# Designing a minibinder for a Bacillales alpha/beta hydrolase

Target sequence: MVRIVQPKPLYLKGKSKAVLLLHSFTSTNRDVKKLSQFLNEHEFSCYAPIYKGHGMAPEELAFTGITDWWESVEEGYKFLKNKYSEVAVIGISLGGIFALNVGQCLST

Starting binder: MSEEERERIAEAIERYREELKRTDDPRERERILSEIARLFARGNIRLQELYLRLARENRRLDRYAFVVTYDENDRAKDARAVYLGGEQ

Co-folded model of the target and the binder:
Amino acid sequence: MVRIVQPKPLYLKGKSKAVLLLHSFTSTNRDVKKLSQFLNEHEFSCYAPIYKGHGMAPEELAFTGITDWWESVEEGYKFLKNKYSEVAVIGISLGGIFALNVGQCLST
Amino acid sequence: MSEEERERIAEAIERYREELKRTDDPRERERILSEIARLFARGNIRLQELYLRLARENRRLDRYAFVVTYDENDRAKDARAVYLGGEQ
């Protein structure tokens, strides 16, 4: 039986500063793990979600869309904003587009 | 921000997007993407559709990160693009 490792959100608690780290399309939060660890060593709290359908079987990704992936991003942002007043967001490729938009989920 | 200002921002972003399509130099692409990021940071904007289109149409974003700082009111106070590739 092949061991299956399900990806999970990465949360590294630091002090008063928070960073949301957003991986690219079809990848996982492994793409931002080293950066998360580096920031955490400098006392940043870091949260790196994994988008719905990513890191699983191809069929699961195929049945997801941009709004599903956005939900993971929103949850991560809200998680940090519940704990920190200012949040920096770093996103690679598609994650960068999400980074530019995510504040709108709580902005009026 | 007025609807007219939002429209001007959207038009500027579209012009940069067209320029980006014909630009191959990574440093110039970084500059253009940073200008786009700055425009989004200025706007309380409904440009999500344009963002999604940009993402689908431009695989060349895979070498770039966007860094955005959100304040206590969930407004972007800084935004920029950073080229991730190469020896730099």
């Amino acid at each position: 039986m092949v061991r299956i490792v399900q990806p999970k959100p990465l949360y590294l608690k630091g002090k008063s500063k928070a960073v949301l780290l957003l991986h690219s399309f079809t990848s996982t939060n492994r793409d931002v793990k080293k950066l998360s660890q580096f920031l955490n060593e400098h006392e940043f709290s870091c949260y790196a979600p994994i988008y719905k359908g990513h890191g699983m079987a191809p069929e699961e990704l195929a049945f997801t869309g941009i709004t599903d992936w956005w939900e993971s991003v929103e949850e991560g942002y809200k998680f940090l904003k519940n704990k920190y007043s200012e949040v920096a967001v770093i996103g690679i490729s598609l994650g960068g587009i999400f980074a530019l938009n995510v504040g709108q989920c709580l902005s009026t | 921000m007025s609807e007219e200002e939002r429209e001007r921002i959207a038009e500027a972003i579209e012009r940069y997007r067209e320029e980006l399509k014909r630009t191959d130099d990574p440093r110039e692409r970084e500059r253009i993407l940073s200008e786009i990021a700055r425009l989004f940071a200025r706007g309380n904007i409904r440009l999500q559709e344009l963002y999604l289109r940009l993402a689908r149409e431009n695989r060349r974003l895979d070498r770039y990160a966007f860094v955005v700082t959100y304040d206590e009111n969930d407004r972007a106070k800084d935004a920029r693009a950073v080229y991730l590739g190469g020896e730099q």

Every structure and effect on binding here comes from computational prediction, not measurement.

## Variant 1

Problem. The starting binder, our first template, receives Val68 to Asp and Asp74 to Trp. Val68 pairs backbones with target Val89 and packs on Ala99 and Leu100. Asp74 hydrogen-bonds to target Tyr77, forms a salt bridge with Lys81 and touches Gly103 and Leu106. What happens to binding?

Solution. Binding is predicted to weaken greatly, so the template stays. No reliable bound structure emerges. Burying a charge at 68 and losing the polar bonds at 74 could both be costly.

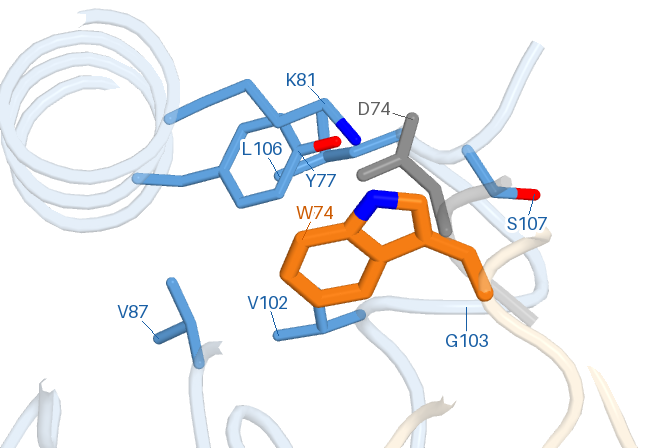
Asp74 to Trp near target Tyr77 and Lys81, with the old side chain gray, the new one orange and target residues blue. Only one of the repeated predictions is pictured each time, with dashes for its possible hydrogen bonds; the description keeps to bonds found in a majority of the models.

## Variant 2

Problem. The replacements are Leu47 to Ser and Tyr51 to Phe. Leu47 has no steady target contact, while Tyr51 lies against target Ile97 and Asn101. How does the variant compare?

Solution. It is predicted to strengthen binding and becomes the template. Phe51 packs on target Ile66, Ile97 and Phe98, and Ser47 makes no lasting contact. A ring without a hydroxyl probably suits this greasy patch, though neither replacement is isolated.

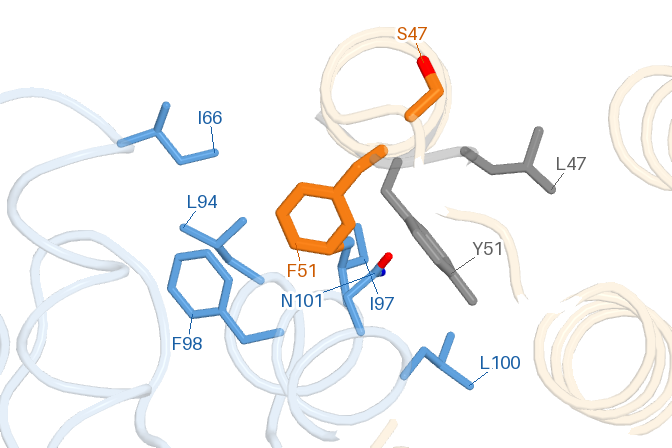
Tyr51 to Phe and Leu47 to Ser, with target Ile66, Ile97 and Phe98.

## Variant 3

Problem. Consider Arg46 to Asn, Val68 to Trp and Tyr70 to Trp. Arg46 grazes target Gln104, and Val68 rests on target Ala99 and Leu100. Tyr70 packs among target Tyr77, Val89, Val102 and Gly103, hydrogen-bonding to the backbone of Ala99 and Leu100. What do the larger rings do?

Solution. Predicted binding weakens sharply, and the template stands. The complex cannot be modelled confidently, perhaps because two tryptophans overfill the space beside the target's strand and helix.

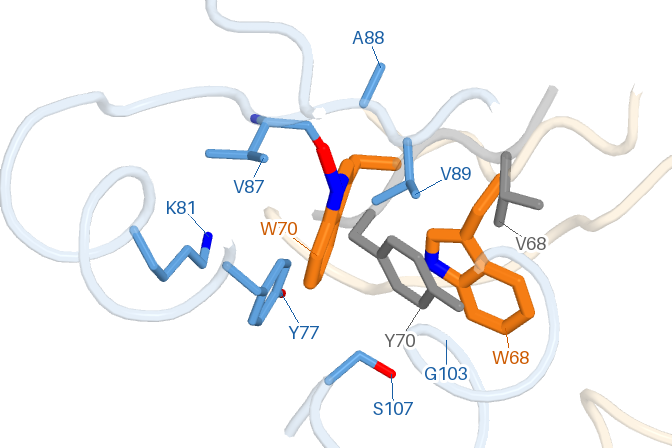
Tyr70 to Trp and Val68 to Trp, near target Tyr77, Val89 and Gly103.

## Variant 4

Problem. This variant combines Phe66 to Ala, Tyr70 to Phe and Asp74 to Gly. Phe66 pairs with target Gly91 and covers Gly96, Tyr70 bonds to the target's helix backbone, and Asp74 engages target Tyr77 and Lys81. What follows?

Solution. The trio is predicted to weaken binding severely and is dropped. No dependable placement is found. Removing a ring, a hydroxyl and a carboxylate together probably strips away too much.

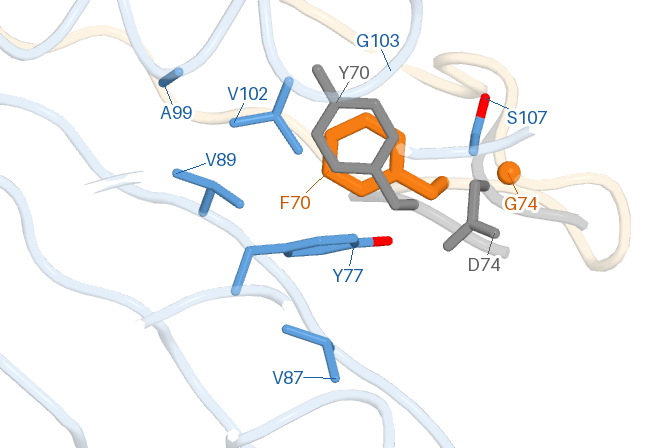
Tyr70 to Phe and Asp74 to Gly, near target Tyr77, Val89 and Gly103.

## Variant 5

Problem. Take Phe40 to Leu, Thr69 to Ile and Asp74 to Asn. Phe40 brushes target Leu100, Thr69 skims target Val87 and Ala88, and Asp74 holds the salt bridge to target Lys81. Which way does binding move?

Solution. Binding is predicted to strengthen, making this the template. Asn74 hydrogen-bonds to target Tyr77, Lys81 and the Leu106 backbone, plausibly because an amide both donates and accepts. Ile69 packs on target Glu86 and Ala88, while Leu40 remains marginal. Binder Ser47 also gains a hydrogen bond to target Asn101, so the credit may be shared.

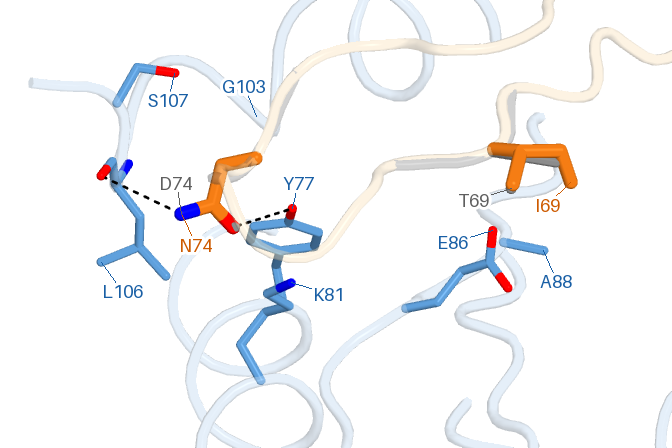
Asp74 to Asn and Thr69 to Ile, with target Tyr77, Lys81, Glu86 and Ala88.

## Variant 6

Problem. Phe51 to Thr accompanies Asp62 to Asn. Phe51 now covers target Gly96, Ile97 and Leu100, and Asp62 just reaches target Ser93. What is the effect?

Solution. Weaker binding is predicted, so the template remains. Thr51 hydrogen-bonds to target Asn101 but packs only on Ile97, and Asn62's backbone bonds to target Ser93. The new bonds apparently cannot repay the lost hydrophobic cover.

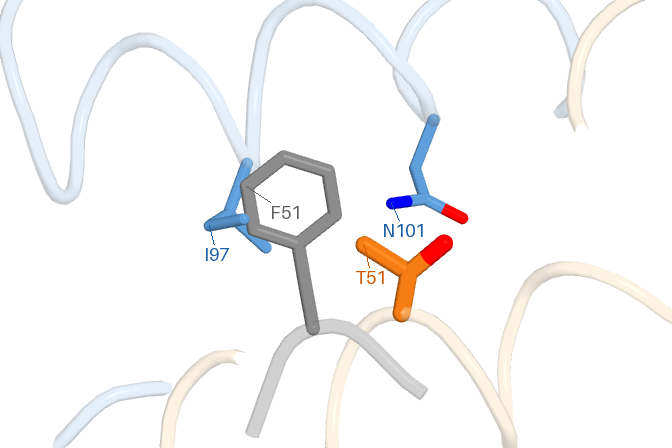
Phe51 to Thr beside target Ile97 and Asn101, with the old binder laid onto the new pose.

## Variant 7

Problem. Try Leu40 to Phe, Ser47 to Ala and Asn74 to Asp. Leu40 grazes target Leu100, Ser47 bonds to target Asn101, and Asn74 links target Tyr77, Lys81 and Leu106. How does binding respond?

Solution. The set is predicted to weaken binding and is not kept. Phe40 packs on target Leu100 and Asn101, and Ala47 bonds to Asn101 through its backbone. Asp74 regains the salt bridge but loses the bonds to target Leu106 and Ser107. That loss may matter, as may binder Phe51 slipping off target Gly96 and Leu100.

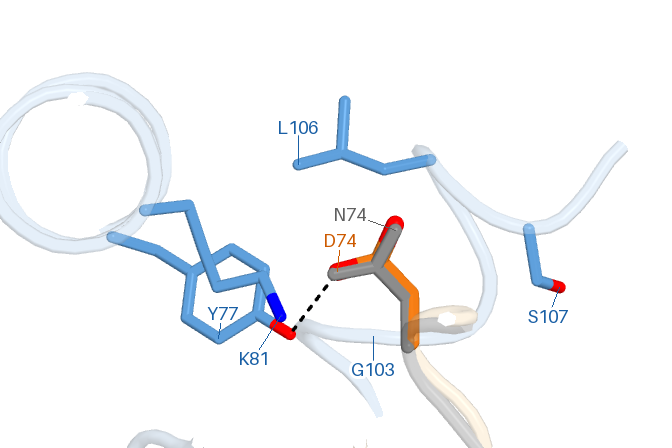
Asn74 to Asp among target Tyr77, Lys81, Leu106 and Ser107.

## Variant 8

Problem. The pair is Gln48 to Met and Val67 to Ile. Gln48 touches target Ile66 and Ile97, and Val67 touches target Ile90. What does added hydrophobicity do?

Solution. Predicted binding weakens, leaving the template unchanged. Both new residues keep the same partners, so the contacts do not explain the result.

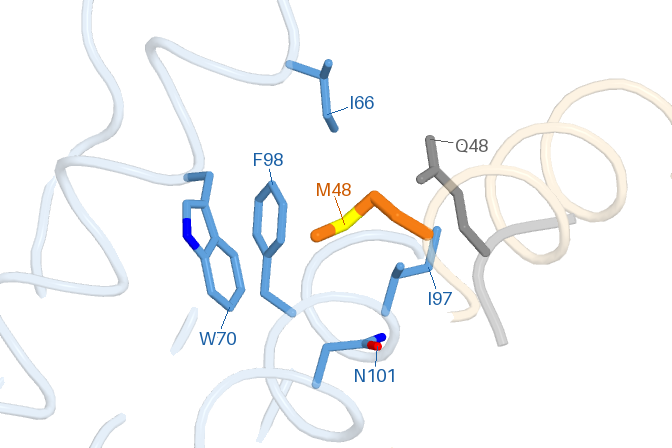
Gln48 to Met near target Ile66, Trp70 and Ile97.

## Variant 9

Problem. Here the replacements are Leu52 to Phe, Val68 to Ile and Tyr70 to Glu. Leu52 lacks a steady partner, Val68 meets target Ala99 and Leu100, and Tyr70 fills the pocket by target Val89 and Val102. What results?

Solution. Binding is predicted to weaken drastically, and the variant is discarded. Its bound structure is uncertain. A carboxylate in the largely nonpolar pocket is the likeliest cause.

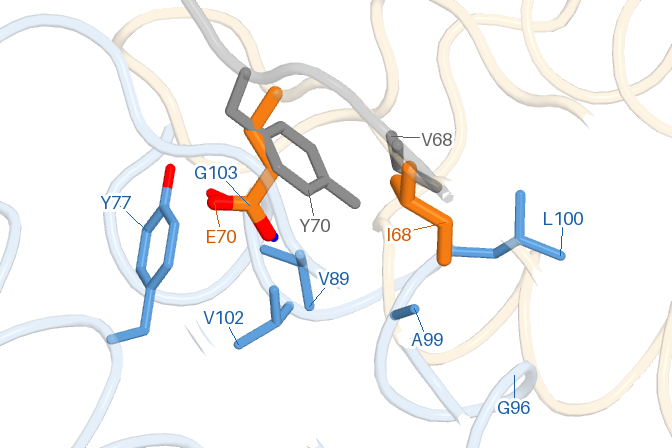
Tyr70 to Glu and Val68 to Ile near target Val89, Leu100 and Val102, with the variant laid onto the earlier pose.

## Variant 10

Problem. Combine Leu61 to Ile, Tyr64 to Phe and Tyr70 to Ala. Leu61 skims target Ser93 and Leu94, Tyr64 pairs backbones with Ser93, and Tyr70 occupies its pocket. How does this fare?

Solution. Far weaker binding is predicted, and the template holds. The binder finds no convincing position. Alanine would leave the pocket nearly empty, although the other replacements may contribute.

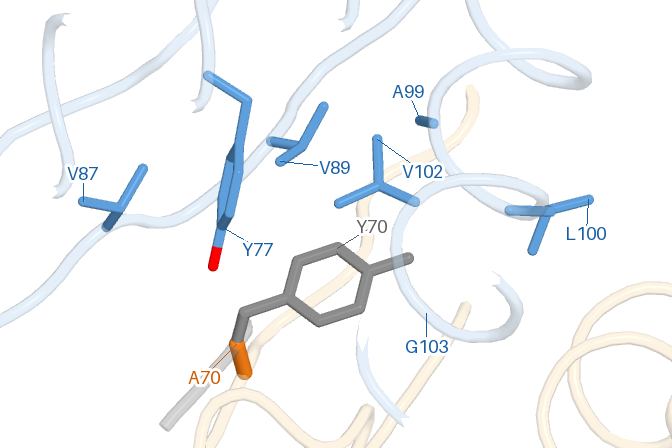
Tyr70 to Ala among target Tyr77, Val89 and Val102.

## Variant 11

Problem. Make Phe66 to Ser, Val68 to Leu and Asn74 to Val. Phe66 covers target Gly96, Val68 packs on target Ala99 and Leu100, and Asn74 bonds to target Tyr77 and Lys81. What should we expect?

Solution. These are predicted to weaken binding heavily, so none is retained. No trustworthy complex results. Serine probably offers too little cover, and valine has no polar group to replace the amide.

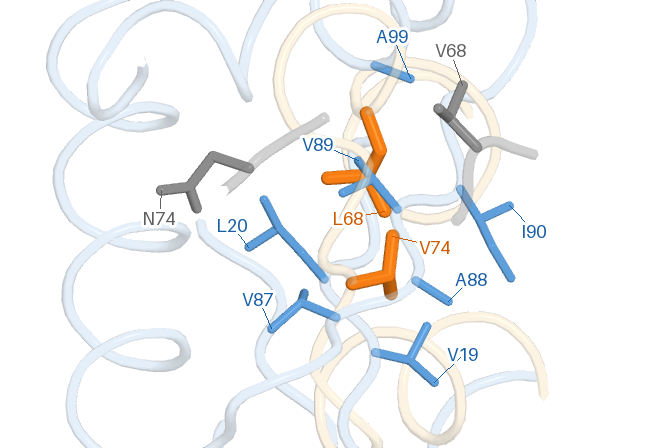
Asn74 to Val and Val68 to Leu, laid onto the earlier pose, with target Val87, Val89 and Ala99.

## Variant 12

Problem. The variant carries Asp62 to Leu, Tyr64 to Gly and Lys77 to Tyr. Asp62 grazes target Ser93, Tyr64 pairs with it, and binder Lys77 forms a salt bridge with target Glu86. Does binding rise or fall?

Solution. Predicted binding weakens steeply, and the template stays. No binding arrangement is well supported. Glycine may loosen the binder's strand, and tyrosine cannot supply the lost charge.

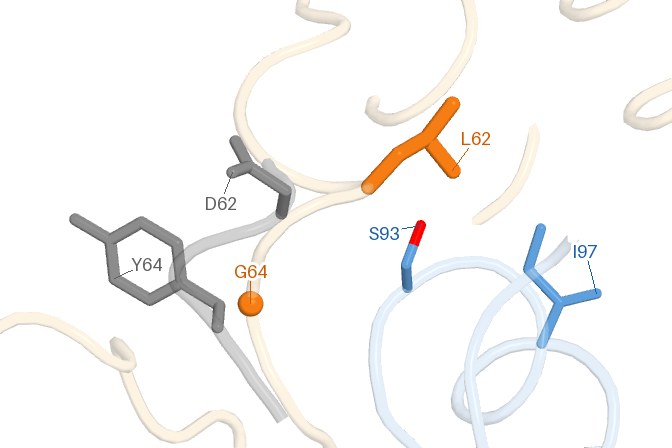
Tyr64 to Gly and Asp62 to Leu, near target Ser93 and Ile97.

## Variant 13

Problem. Asp62 to Leu comes with Tyr70 to Thr. Asp62 sits at the edge of target Ser93, while Tyr70 spans from target Val87 to the backbone of Ala99 and Leu100. What changes?

Solution. Binding is predicted to weaken greatly, and both are dropped. Leu62 packs on target Leu94. Thr70 bonds to target Tyr77 and Val87 but misses Val89, Val102 and Gly103, and binder Glu72 unpairs from target Ser85. Threonine seems too short for the pocket.

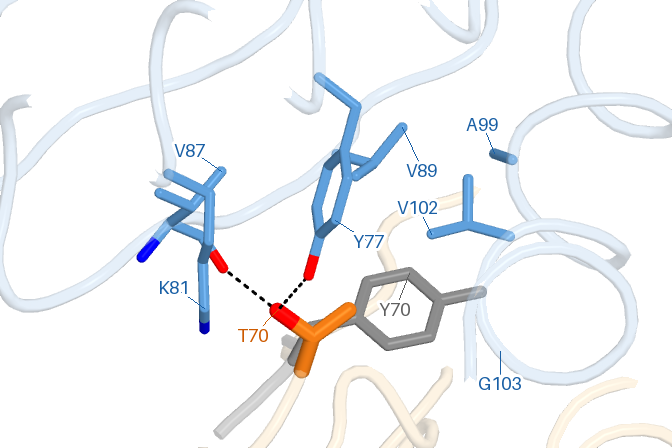
Tyr70 to Thr with target Tyr77, Val87, Val89 and Val102.

## Variant 14

Problem. Consider Ala65 to Arg, Val68 to Ile and Asp71 to Asn. Ala65 touches target Ile92, Val68 touches target Ala99 and Leu100, and Asp71's backbone bonds to target Lys81. How does the template compare?

Solution. The replacements are predicted to weaken binding, so the template survives. Ile68 and Asn71 preserve their contacts. Arg65 packs on target Leu35 and Ile90 instead of Ile92, which also loses binder Leu84. Uncovering Ile92 may be the cost.

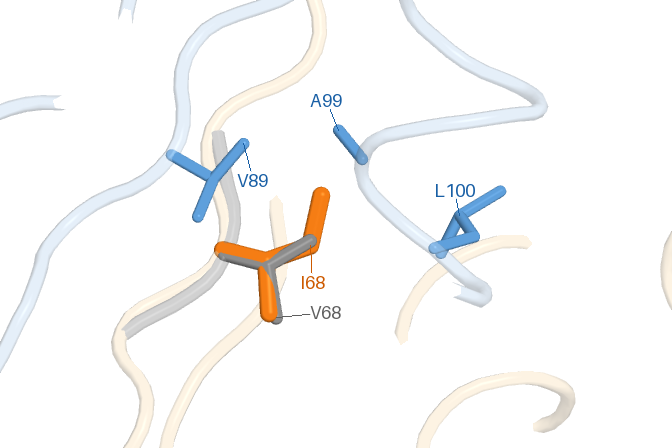
Val68 to Ile beside target Val89, Ala99 and Leu100.

## Variant 15

Problem. Now take Leu52 to Gln, Tyr64 to Ile and Leu84 to Val. Leu52 has no consistent contact, Tyr64 pairs with target Ser93, and Leu84 packs on target Ile92. What is the outcome?

Solution. Much weaker binding is predicted, and the variant is set aside. Ile64 keeps the backbone pairing, and Gln52 finds no partner. Val84 falls short of target Ile92, while binder Phe51 leaves target Gly96 and Leu100. Lost hydrophobic packing plausibly contributes.

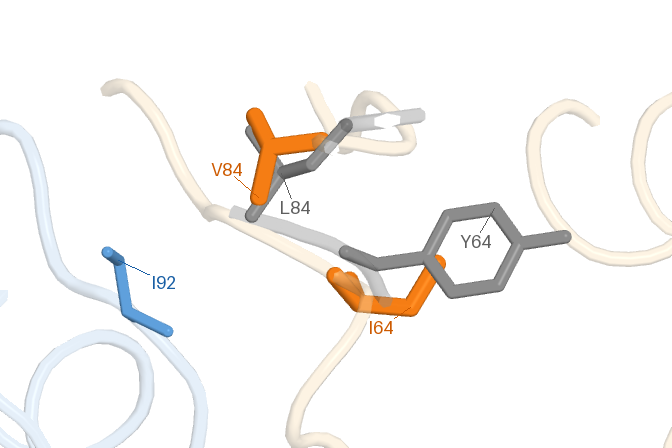
Tyr64 to Ile and Leu84 to Val, near target Ile92.

## Variant 16

Problem. The replacements are Ala37 to Val, Tyr70 to Phe and Glu72 to Asp. Ala37 brushes target Leu100, Tyr70 packs and hydrogen-bonds in its pocket, and Glu72 pairs with target Ser85. What do they do together?

Solution. They are predicted to weaken binding and are not adopted. Val37 packs on target Leu100. Phe70 keeps the ring's packing but loses the bonds to target Val87, Ala99 and Leu100, and Asp72 leaves target Ser85. The missing hydrogen bonds probably outweigh the added packing.

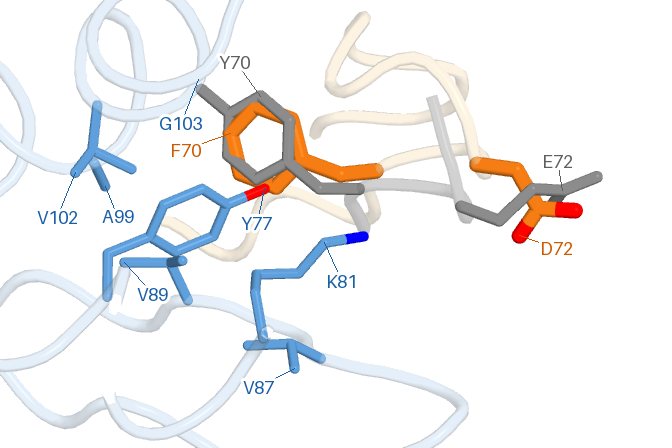
Tyr70 to Phe and Glu72 to Asp, near target Tyr77, Val87 and Ala99.

## Variant 17

Problem. Try Ala37 to Asn, Phe51 to Leu and Tyr64 to Leu. Ala37 grazes target Leu100, Phe51 covers target Gly96, Ile97 and Leu100, and Tyr64 pairs with target Ser93. Where does binding go?

Solution. Predicted binding weakens substantially, and the template is kept. Leu51 touches only target Leu100, Asn37 has no steady contact, and Leu64 stays paired. Binder Ser47 and Gln48 lose contacts too, suggesting that the ring at 51 helps seat their helix.

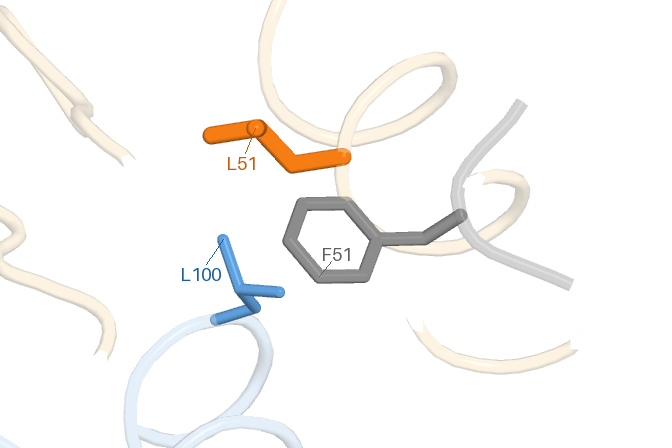
Phe51 to Leu beside target Leu100, with the old binder laid onto the new pose.

## Variant 18

Problem. This variant has Ala37 to Leu, Ser47 to Ile and Asn74 to Tyr. Ala37 skims target Leu100, Ser47 bonds to target Asn101, and Asn74 bonds to target Tyr77, Lys81 and Leu106. What does extra bulk do?

Solution. It is predicted to weaken binding severely, so the template stands. The binder cannot be placed reliably. Crowding and the loss of short polar side chains are both plausible causes.

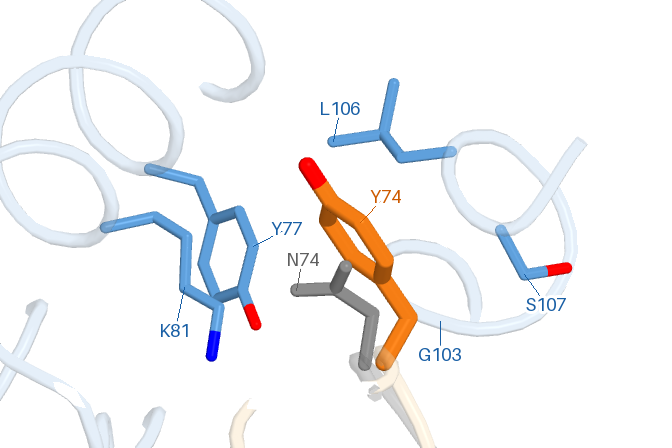
Asn74 to Tyr among target Tyr77, Lys81 and Leu106.

## Variant 19

Problem. Combine Gln48 to Met, Ala55 to Tyr and Arg60 to Phe. Gln48 touches target Ile66 and Ile97, Ala55 just reaches target Leu94, and Arg60 has no steady partner. What happens?

Solution. Binding is predicted to strengthen, and this becomes the template. Met48 packs on target Trp70, Ile97 and Asn101, Tyr55 packs on target Leu94, and binder Asp62 gains a hydrogen bond to target Ser93. Phe60 makes no lasting contact. Broader hydrophobic cover probably helps, but Met48 also appears in variant 8, where predicted binding weakens, so it cannot take sole credit.

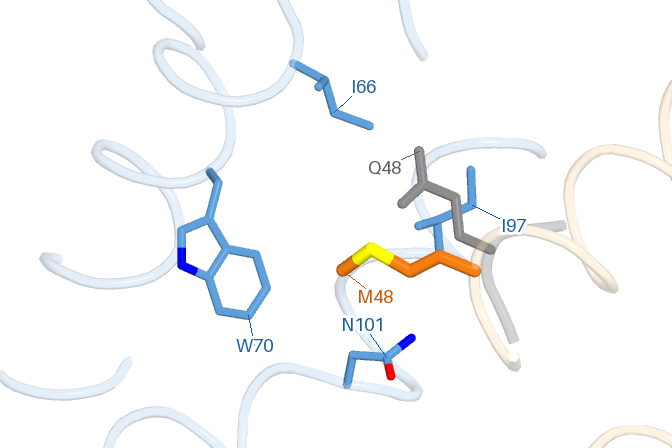
Gln48 to Met with target Ile66, Trp70, Ile97 and Asn101.

## What this target wants

The best design is variant 19, which also carries the replacements of variants 2 and 5. It is predicted to bind far more strongly than the starting binder, with a confidently modelled interface.

Final binder: MSEEERERIAEAIERYREELKRTDDPRERERILSEIARLLARGNIRSMELFLRLYRENRFLDRYAFVVIYDENNRAKDARAVYLGGEQ

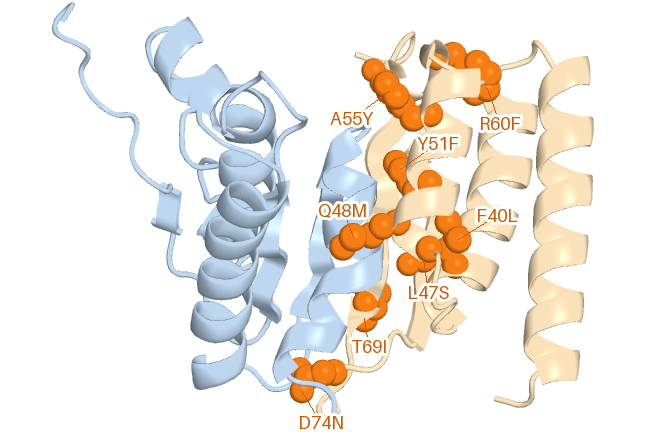
The whole final complex, with the target pale blue, the binder pale orange and side chains that differ from the start as orange spheres.

Because replacements come in groups, the preference at any one position is an inference. The predictions favor a binder strand that pairs backbones with target Val87, Val89, Gly91 and Ser93. Along it, they favor Phe66 over target Gly96, a compact hydrophobic residue at 68, Ile69 against target Ala88, and especially Tyr70, whose ring fills a pocket while its hydroxyl reaches the target's helix backbone. Position 74 suits a short polar residue, preferably Asn, beside target Tyr77 and Lys81.

They also favor a binder helix that lays Met48, Phe51 and Tyr55 across the hydrophobic face around target Leu94, Ile97 and Leu100, with Ser47 bonding to target Asn101. Binder Ala65 and Leu84 cover target Ile92, and binder Lys77 complements target Glu86.

The predictions disfavor charge or great bulk at 68, shrinking the rings at 51 or 66, and bulky or nonpolar residues at 74. Every variant that replaces Tyr70 or Tyr64 is predicted to bind more weakly, although Tyr64's backbone contact does not explain why its side chain would matter.